The target is an anti-sigma factor from Gordonia.

Target sequence: MTDSDATSQLSIAGGTPTVLRVPAATDRLALVRALVETALYVDDWALDDVIDAKVAVDEICSQIISAAADGSSIELTLYLSSQGVIGEIRGELLGDVTLKQSTFGWRIVQTVTDTHTITYDEPGPDAASRGVVIAFSKFRR

Starting binder: SRAVRRFVRRALEQLDPALAEIPGPDPDFVAEARRFFEKYMTTYARWLTPGDVARYTQETKDVVAAH

Predicted starting complex, target first:
């Protein structure tokens, strides 16, 4: 099953998504986790699902950080609805690399989320960096 | 903290036998899985129940076995 249509499986009702941008650095992950926790907690998500979402975001961010272009940022966007949550994490990778999807951490992301996608931007003219968006969804149970 | 380290030690005592049941695994992948599990147990120790530990132990084993 392909996970290319994460946003198409959840209704995109009104409401402004919640956005956080931080430097692409591991010491910023505590802030990212706090946002995910708070956003889902105030929306009455079950604790196990909050933990799973935090794990997925934490690992996705860690993967991007490991290959991040110098000085780049990570941007997390959360879309919440009655059906669930969509998280989109955008970053900039050094050069035109692709992230390895055979890692244990990526397999855990696949296990704890309902859908996921990875989309790469076309490299720029000088190929100094390459944008990536990793999205996941988690349905409310 | 001392309580977190004790919790993580106990969680690894559940994980290590589970991983040992896997026939012929890639040892580098097993090591990666163990590091991930340890990090996760450490990071989320305050919120994890024994049932959560069991669930993530089984998920870790399943992922390694499918590799």
């Amino acid at each position: 099953m392909t996970d290319s249509d994460a946003t198409s499986q959840l209704s995109i009702a009104g409401g402004t998504p919640t956005v956080l941008r931080v430097p692409a650095a591991t010491d910023r992950l505590a802030l990212v986790r706090a946002l995910v926790e708070t956003a889902l907690y105030v929306d009455d998500w079950a604790l196990d699902d909050v933990i799973d979402a935090k794990v997925a975001v934490d690992e996705i961010c860690s993967q991007i950080i490991s290959a991040a272009a110098d000085g780049s940022s990570i941007e997390l966007t959360l879309y919440l609805s009655s059906q669930g949550v969509i998280g989109e994490i955008r970053g900039e990778l050094l050069g035109d690399v692709t992230l390895k999807q055979s890692t244990f951490g990526w397999r855990i992301v696949q296990t704890v989320t309902d859908t996921h996608t990875i989309t790469y931007d076309e490299p720029g003219p000088d190929a100094a960096s390459r944008g990536v968006v990793i999205a996941f969804s988690k349905f409310r149970r | 903290s001392r309580a977190v380290r004790r919790f993580v030690r106990r969680a690894l005592e559940q994980l290590d036998p589970a991983l040992a049941e896997i026939p012929g695994p890639d040892p580098d992948f097993v090591a990666e899985a163990r590091r991930f599990f340890e990090k996760y147990m450490t990071t989320y120790a305050r919120w994890l129940t024994p049932g959560d530990v069991a669930r993530y132990t089984q998920e870790t084993k399943d992922v390694v076995a499918a590799h």

None of these binders has been made or tested, so all structures and binding outcomes are computed predictions.

True or false: T60W is predicted to cost the starting binder some of its binding?

Result: True, and the loss is large. Thr60, in the binder's third helix, rests against target Phe104. With tryptophan, the complex cannot be modelled reliably, so crowding by the larger side chain is only a guess. The starting binder remains the template, meaning the best design so far, on which each change is made.

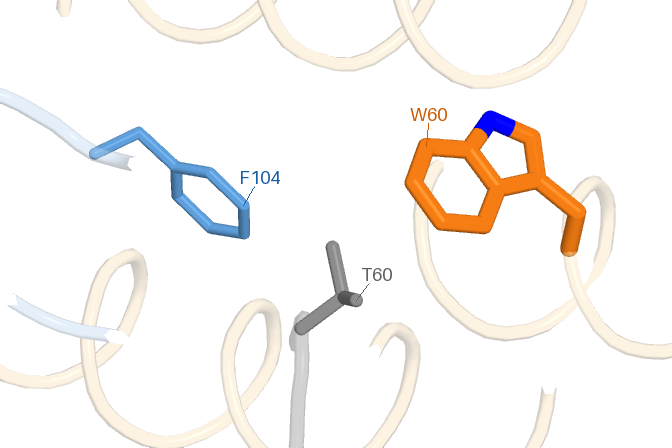
T60W overlaid on the earlier pose near target Phe104, with the old side chain gray, the new one orange and target residues blue. Each close-up shows one of several predicted models, with close polar atoms joined by dashes; the description keeps to bonds found in a majority of the models.

Is the W47E design predicted to bind better than the template, worse, or the same?

Result: Far better. Trp47, in a binder loop, only grazes target Glu37, Leu47, Ile51 and Lys54. Glutamate forms a salt bridge with that lysine, which probably outweighs the repulsion from nearby target Glu37. W47E joins the template.

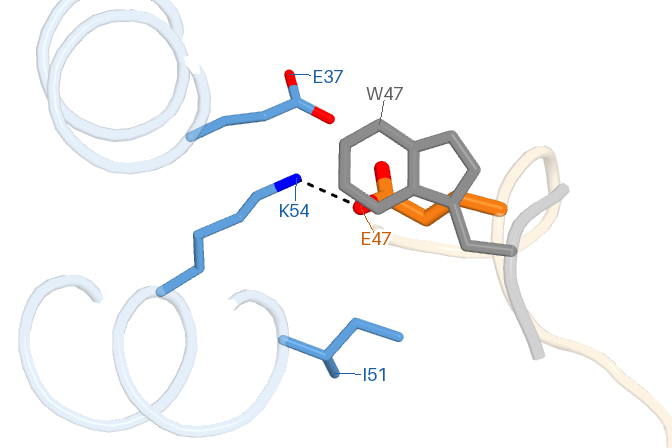
W47E with target Glu37, Ile51 and Lys54.

How does E59R affect the binder compared with the template?

Result: It is predicted to outperform the template. Binder Glu59, in the third helix, hardly reaches target Thr111. Arginine forms a salt bridge with target Asp52 and lies against target Ile108, Thr111 and Val112, while binder Val64 now meets target Phe104. Both its length and its positive charge plausibly help. E59R is carried forward.

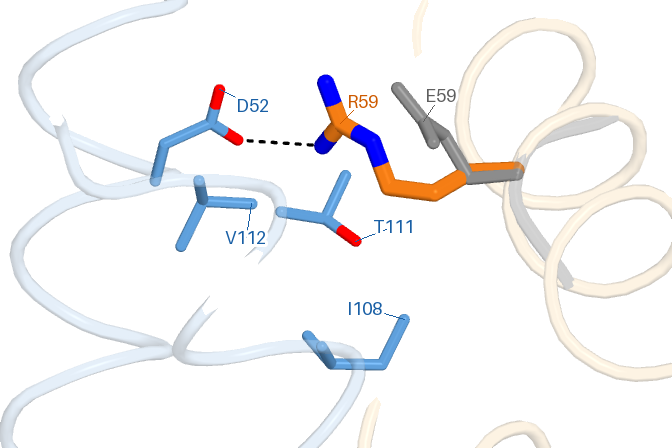
E59R with target Asp52, Ile108, Thr111 and Val112.

Does the F36Y design bind less well than the template?

Result: Yes, predicted binding is weaker. Phe36, in the binder's second helix, nestles among target Glu59, Phe104, Gly105 and Ile108. Tyrosine loses the glutamate contact, and binder Val64 leaves target Phe104. The added hydroxyl may fit poorly in this largely nonpolar site.

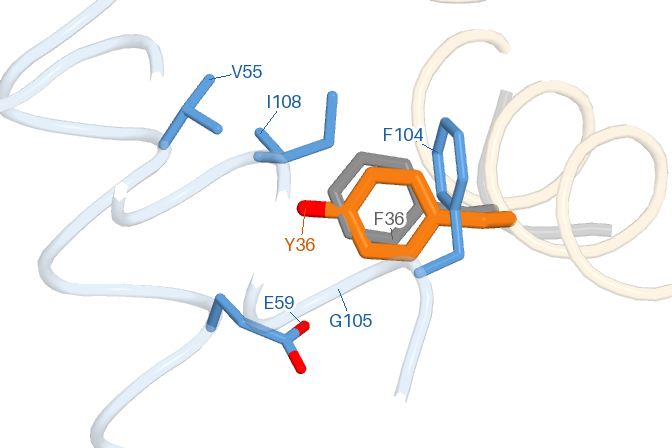
F36Y with target Glu59, Phe104, Gly105 and Ile108.

Does E32I improve complementarity with the target?

Result: No, modelled binding worsens sharply. Glu32, in the binder's second helix, sits against target Thr103 and Phe104 and hydrogen-bonds to the latter's backbone. Isoleucine's side chain cannot make that bond and only brushes Phe104, which also loses touch with binder Val64.

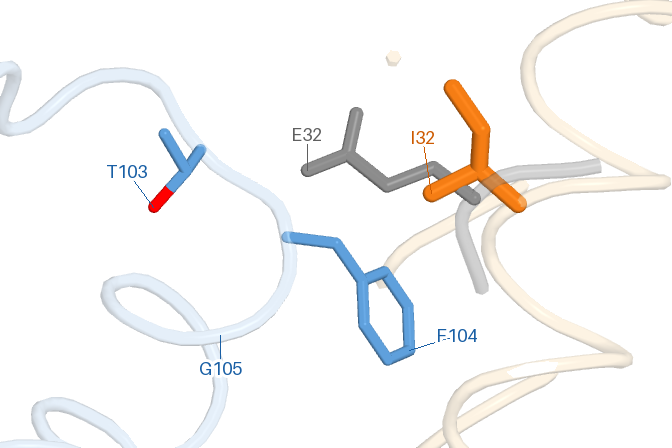
E32I with target Thr103, Phe104 and Gly105.

Is binding increased, decreased or unchanged by E32V?

Result: Greatly decreased, in the prediction. Valine likewise gives up the backbone hydrogen bond and scarcely reaches target Phe104, and binder Val64 again loses its contact. That a smaller side chain also fares badly suggests the trouble is lost interactions more than bulk.

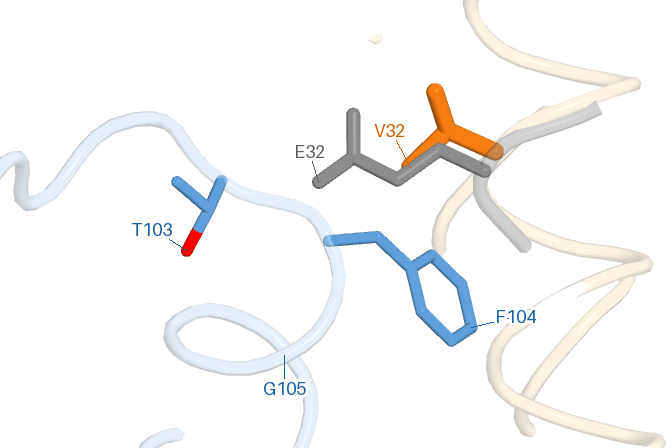
E32V with target Thr103, Phe104 and Gly105.

True or false: F36L would cost the binder some binding?

Result: True, binding is predicted to fall. Leucine keeps target Phe104 but misses Glu59, Gly105 and Ile108. Binder Tyr40 picks up target Ile108, yet binder Arg59 and Val64 part from target Val112 and Phe104, respectively. Being hydrophobic seems insufficient without the broad phenyl ring.

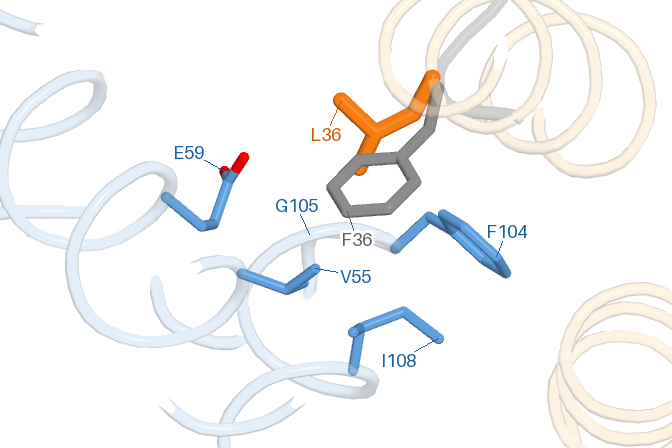
F36L with target Glu59, Phe104, Gly105 and Ile108.

Is the Y56K design better, worse or the same as the template?

Result: About the same in predicted binding. Tyr56, in the binder's third helix, hydrogen-bonds to target Asp52, whereas lysine forms a salt bridge with target Asp48. That may offset losses elsewhere, including binder Tyr44's hydrogen bond to target Asp58. The template keeps tyrosine.

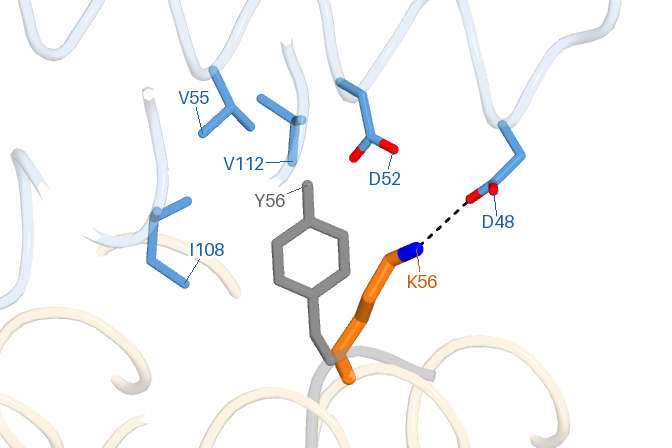
Y56K with target Asp48, Asp52 and Val55.

How does the Y56N design compare with the template?

Result: It is expected to bind about as well. Asparagine finds no lasting partner on the target, so the tyrosine's hydrogen bond to target Asp52 appears dispensable even without a replacement. The change is not kept.

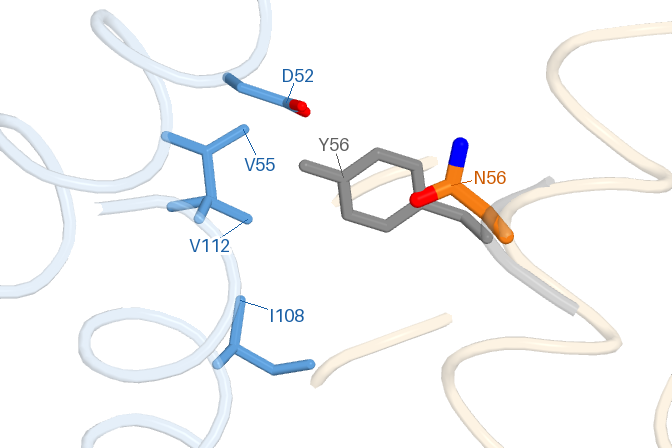
Y56N with target Asp52, Val55, Ile108 and Val112.

Does the A33V design bind less well than the template?

Result: Yes, much less well, as modelled. Alanine and valine at this position in the binder's second helix both touch target Phe104, but binder Val64 loses that residue and binder Arg59 loses target Val112. The extra methyl groups may disturb a close fit.

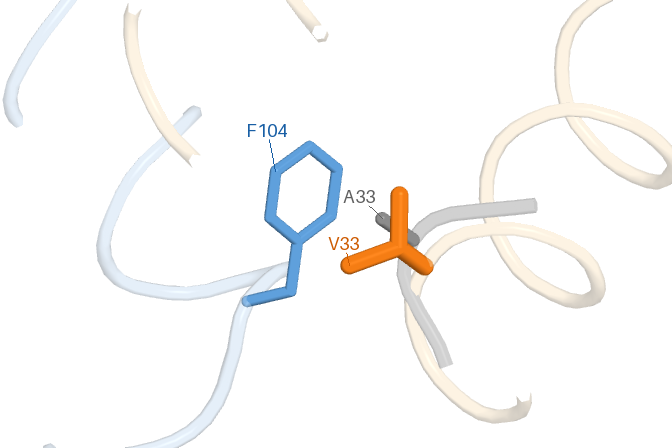
A33V with target Phe104.

Does Y44Q improve the fit at the interface?

Result: No, predicted binding is essentially unchanged. Tyr44, in the binder's second helix, lies against target Arg33, Lys54 and Val55, hydrogen-bonding to Asp58 and the Lys54 backbone. Glutamine still touches Arg33 and bonds to Lys54, while binder Phe36 picks up Val55, which may be enough to compensate. Tyr44 stays.

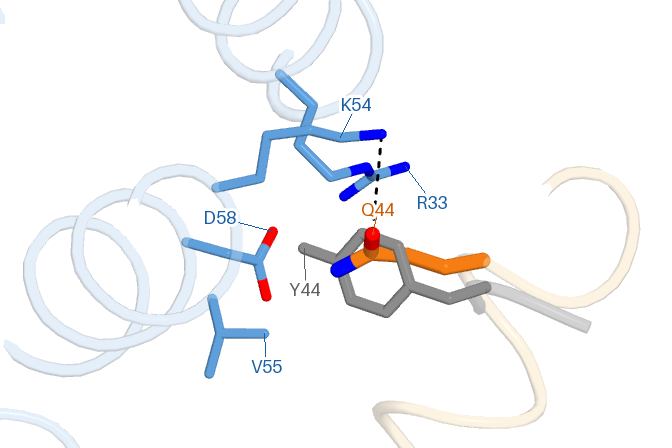
Y44Q with target Arg33, Lys54, Val55 and Asp58.

Would you class binding after T60F as increased, decreased or unchanged?

Result: Decreased, by prediction. Phenylalanine retains threonine's contact with target Phe104 and adds Ile108. However, binder Phe36 loses Ile108 and binder Val64 loses Phe104, so the ring seems to gain ground at its neighbours' expense. Limited room would fit the T60W outcome too.

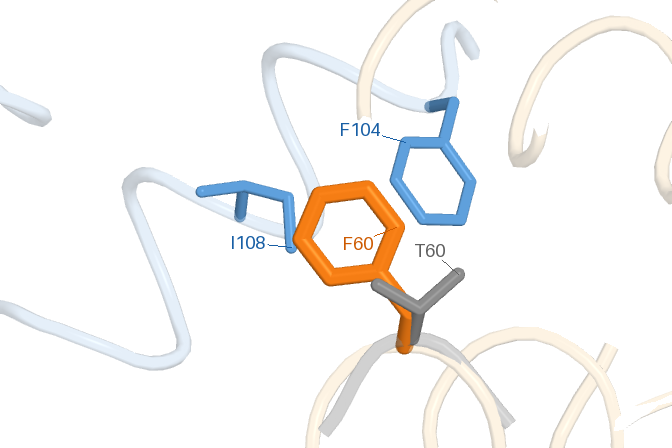
T60F with target Phe104 and Ile108.

True or false: F36H is expected to weaken binding?

Result: True. Histidine hydrogen-bonds to target Glu59 and still touches Phe104 and Ile108, but loses Gly105. Binder Tyr44's bond to target Asp58 and binder Val64's contact with Phe104 also disappear. As with tyrosine, a more polar ring seems a poor substitute.

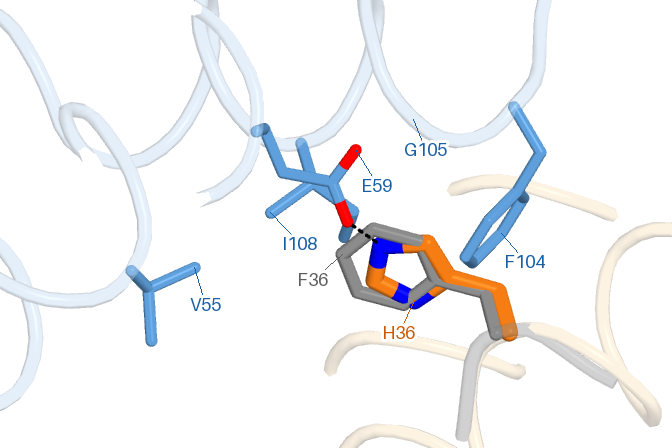
F36H with target Glu59, Phe104, Gly105 and Ile108.

Does L48G leave the binder better, worse or the same?

Result: Much the same in computed binding. Leu48, in the binder loop, leans on target Ile51, while glycine makes no steady contact. Neighbours may compensate: binder Tyr44 trades several contacts for Ile51, and binder Glu47 gains a salt bridge with target Arg33. The template keeps leucine.

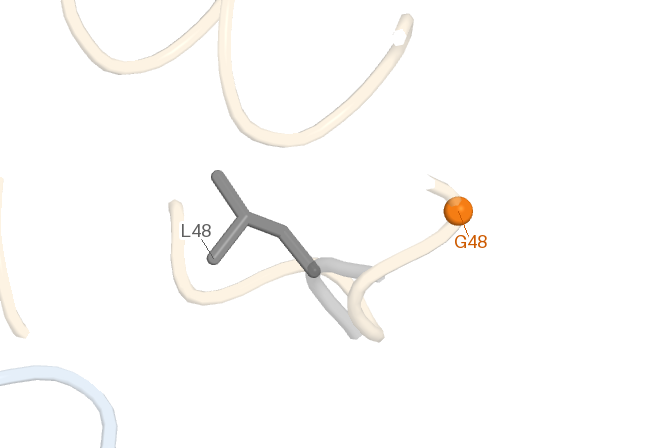
L48G with the old binder overlaid on the new pose and no target residue near enough to draw.

How does D52G affect the binder relative to the template?

Result: It is predicted to roughly match it. Binder Asp52, in the third helix, sits near target Asp48, another negative charge. Glycine removes that pairing, but binder Tyr44's bond to target Asp58 also goes. The effects may cancel, or both may be minor. The change is not adopted.

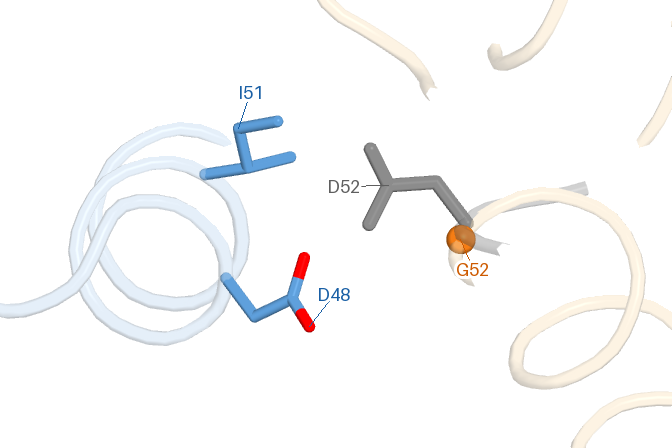
D52G with target Asp48 and Ile51.

Does E32L make the binder more complementary to the target?

Result: No, predicted binding is far worse. Leucine holds no stable contact, forfeiting glutamate's packing against target Thr103 and Phe104 and its backbone hydrogen bond. Together with isoleucine and valine, this points to a need for a hydrogen-bond acceptor here.

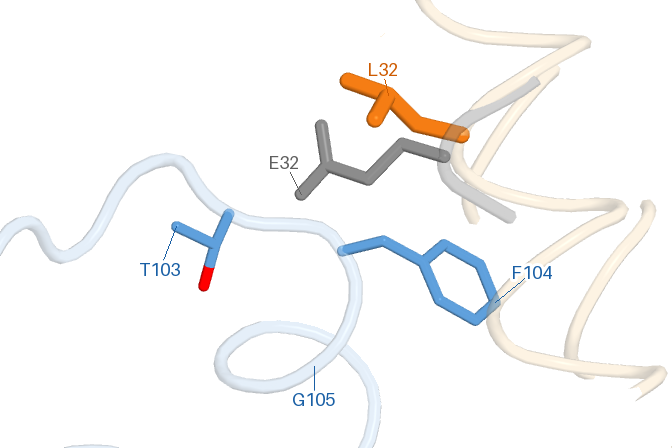
E32L with target Thr103, Phe104 and Gly105.

Does A33L increase binding, decrease it or leave it unchanged?

Result: Modelled binding decreases greatly. Leucine, like alanine, touches target Phe104, and binder Phe37 joins it, but binder Val64 loses that residue and binder Leu48 leaves target Ile51. As with valine, the likely problem is too much bulk beside the target's ring.

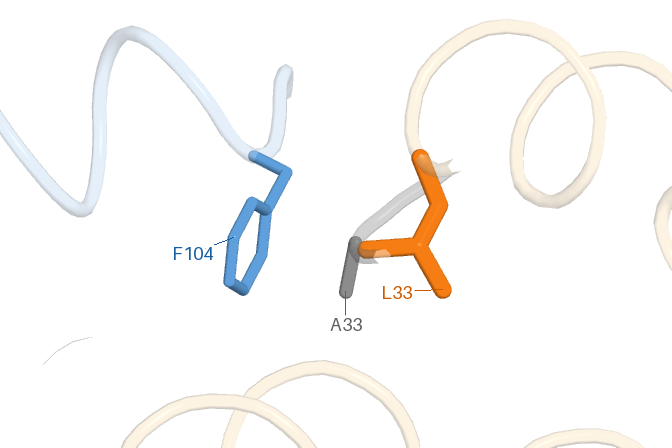
A33L with target Phe104.

Is the effect of Y40R on binding a gain, a loss or neither?

Result: Neither, as predicted binding stays about level. Tyr40, in the binder's second helix, rests on target Val55, whereas arginine forms a salt bridge with target Asp58. Swapping nonpolar contact for a charge pair appears an even trade, and the template stands.

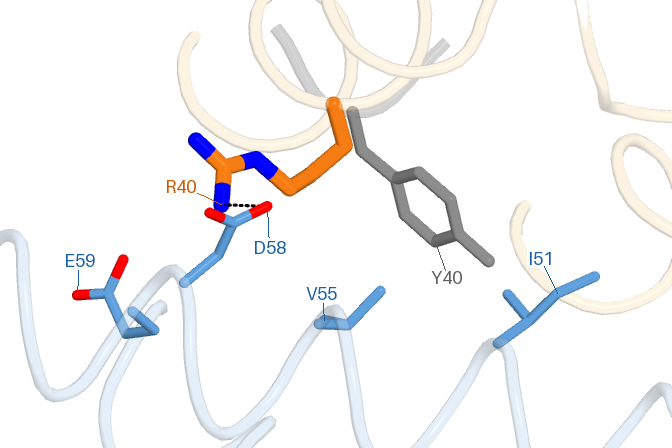
Y40R with target Ile51, Val55, Asp58 and Glu59.

True or false: Y40V would cost the binder some binding?

Result: False, it gains predicted binding. Valine keeps the contact with target Val55, which binder Phe36 now reaches too. Binder Arg55 exchanges its salt bridge with target Asp48 for a hydrogen bond to that residue's backbone, and binder Asp52 is no longer near its like charge. The smaller side chain may let the helices settle more favorably, although binder Tyr44 loses its bond to target Asp58. Y40V is kept.

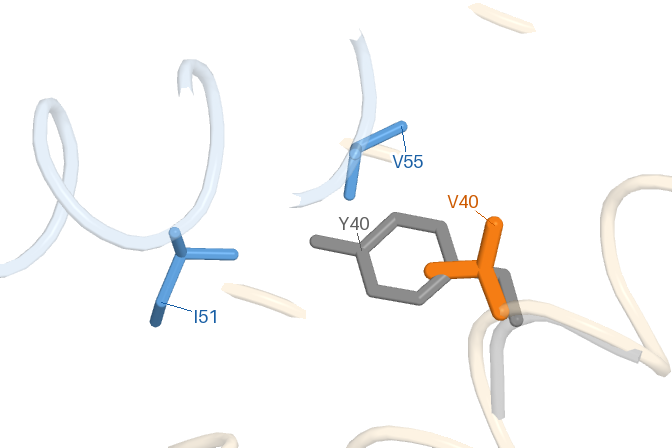
Y40V with target Ile51 and Val55.

The best design overall is Y40V/W47E/E59R, with a confidently modelled interface and far better predicted binding than the start.

Final binder: SRAVRRFVRRALEQLDPALAEIPGPDPDFVAEARRFFEKVMTTYARELTPGDVARYTQRTKDVVAAH

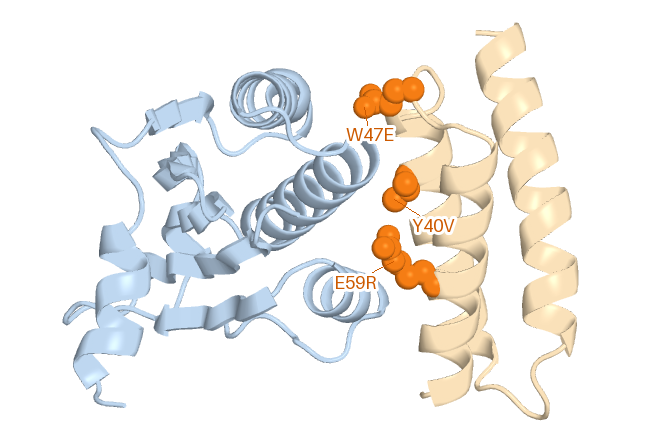
The final complex, with the target pale blue, the binder pale orange and the side chains changed by Y40V/W47E/E59R as orange spheres.

The predictions favor a close fit around target Phe104, supplied by binder Phe29, Glu32, Ala33, Phe36, Thr60, Val63 and Val64. Among the residues tried, they prefer glutamate at binder position 32 for the backbone hydrogen bond, small side chains at 33 and 60, and phenylalanine at 36. They also favor a compact valine at 40 against target Val55, glutamate at 47 opposite target Lys54, and arginine at 59 opposite target Asp52.

Binder positions 44, 48, 52 and 56 tolerate the individual changes tried. The changes to avoid, by these predictions, are aliphatic side chains at 32, added bulk at 33 or 60, and leucine or a more polar ring at 36.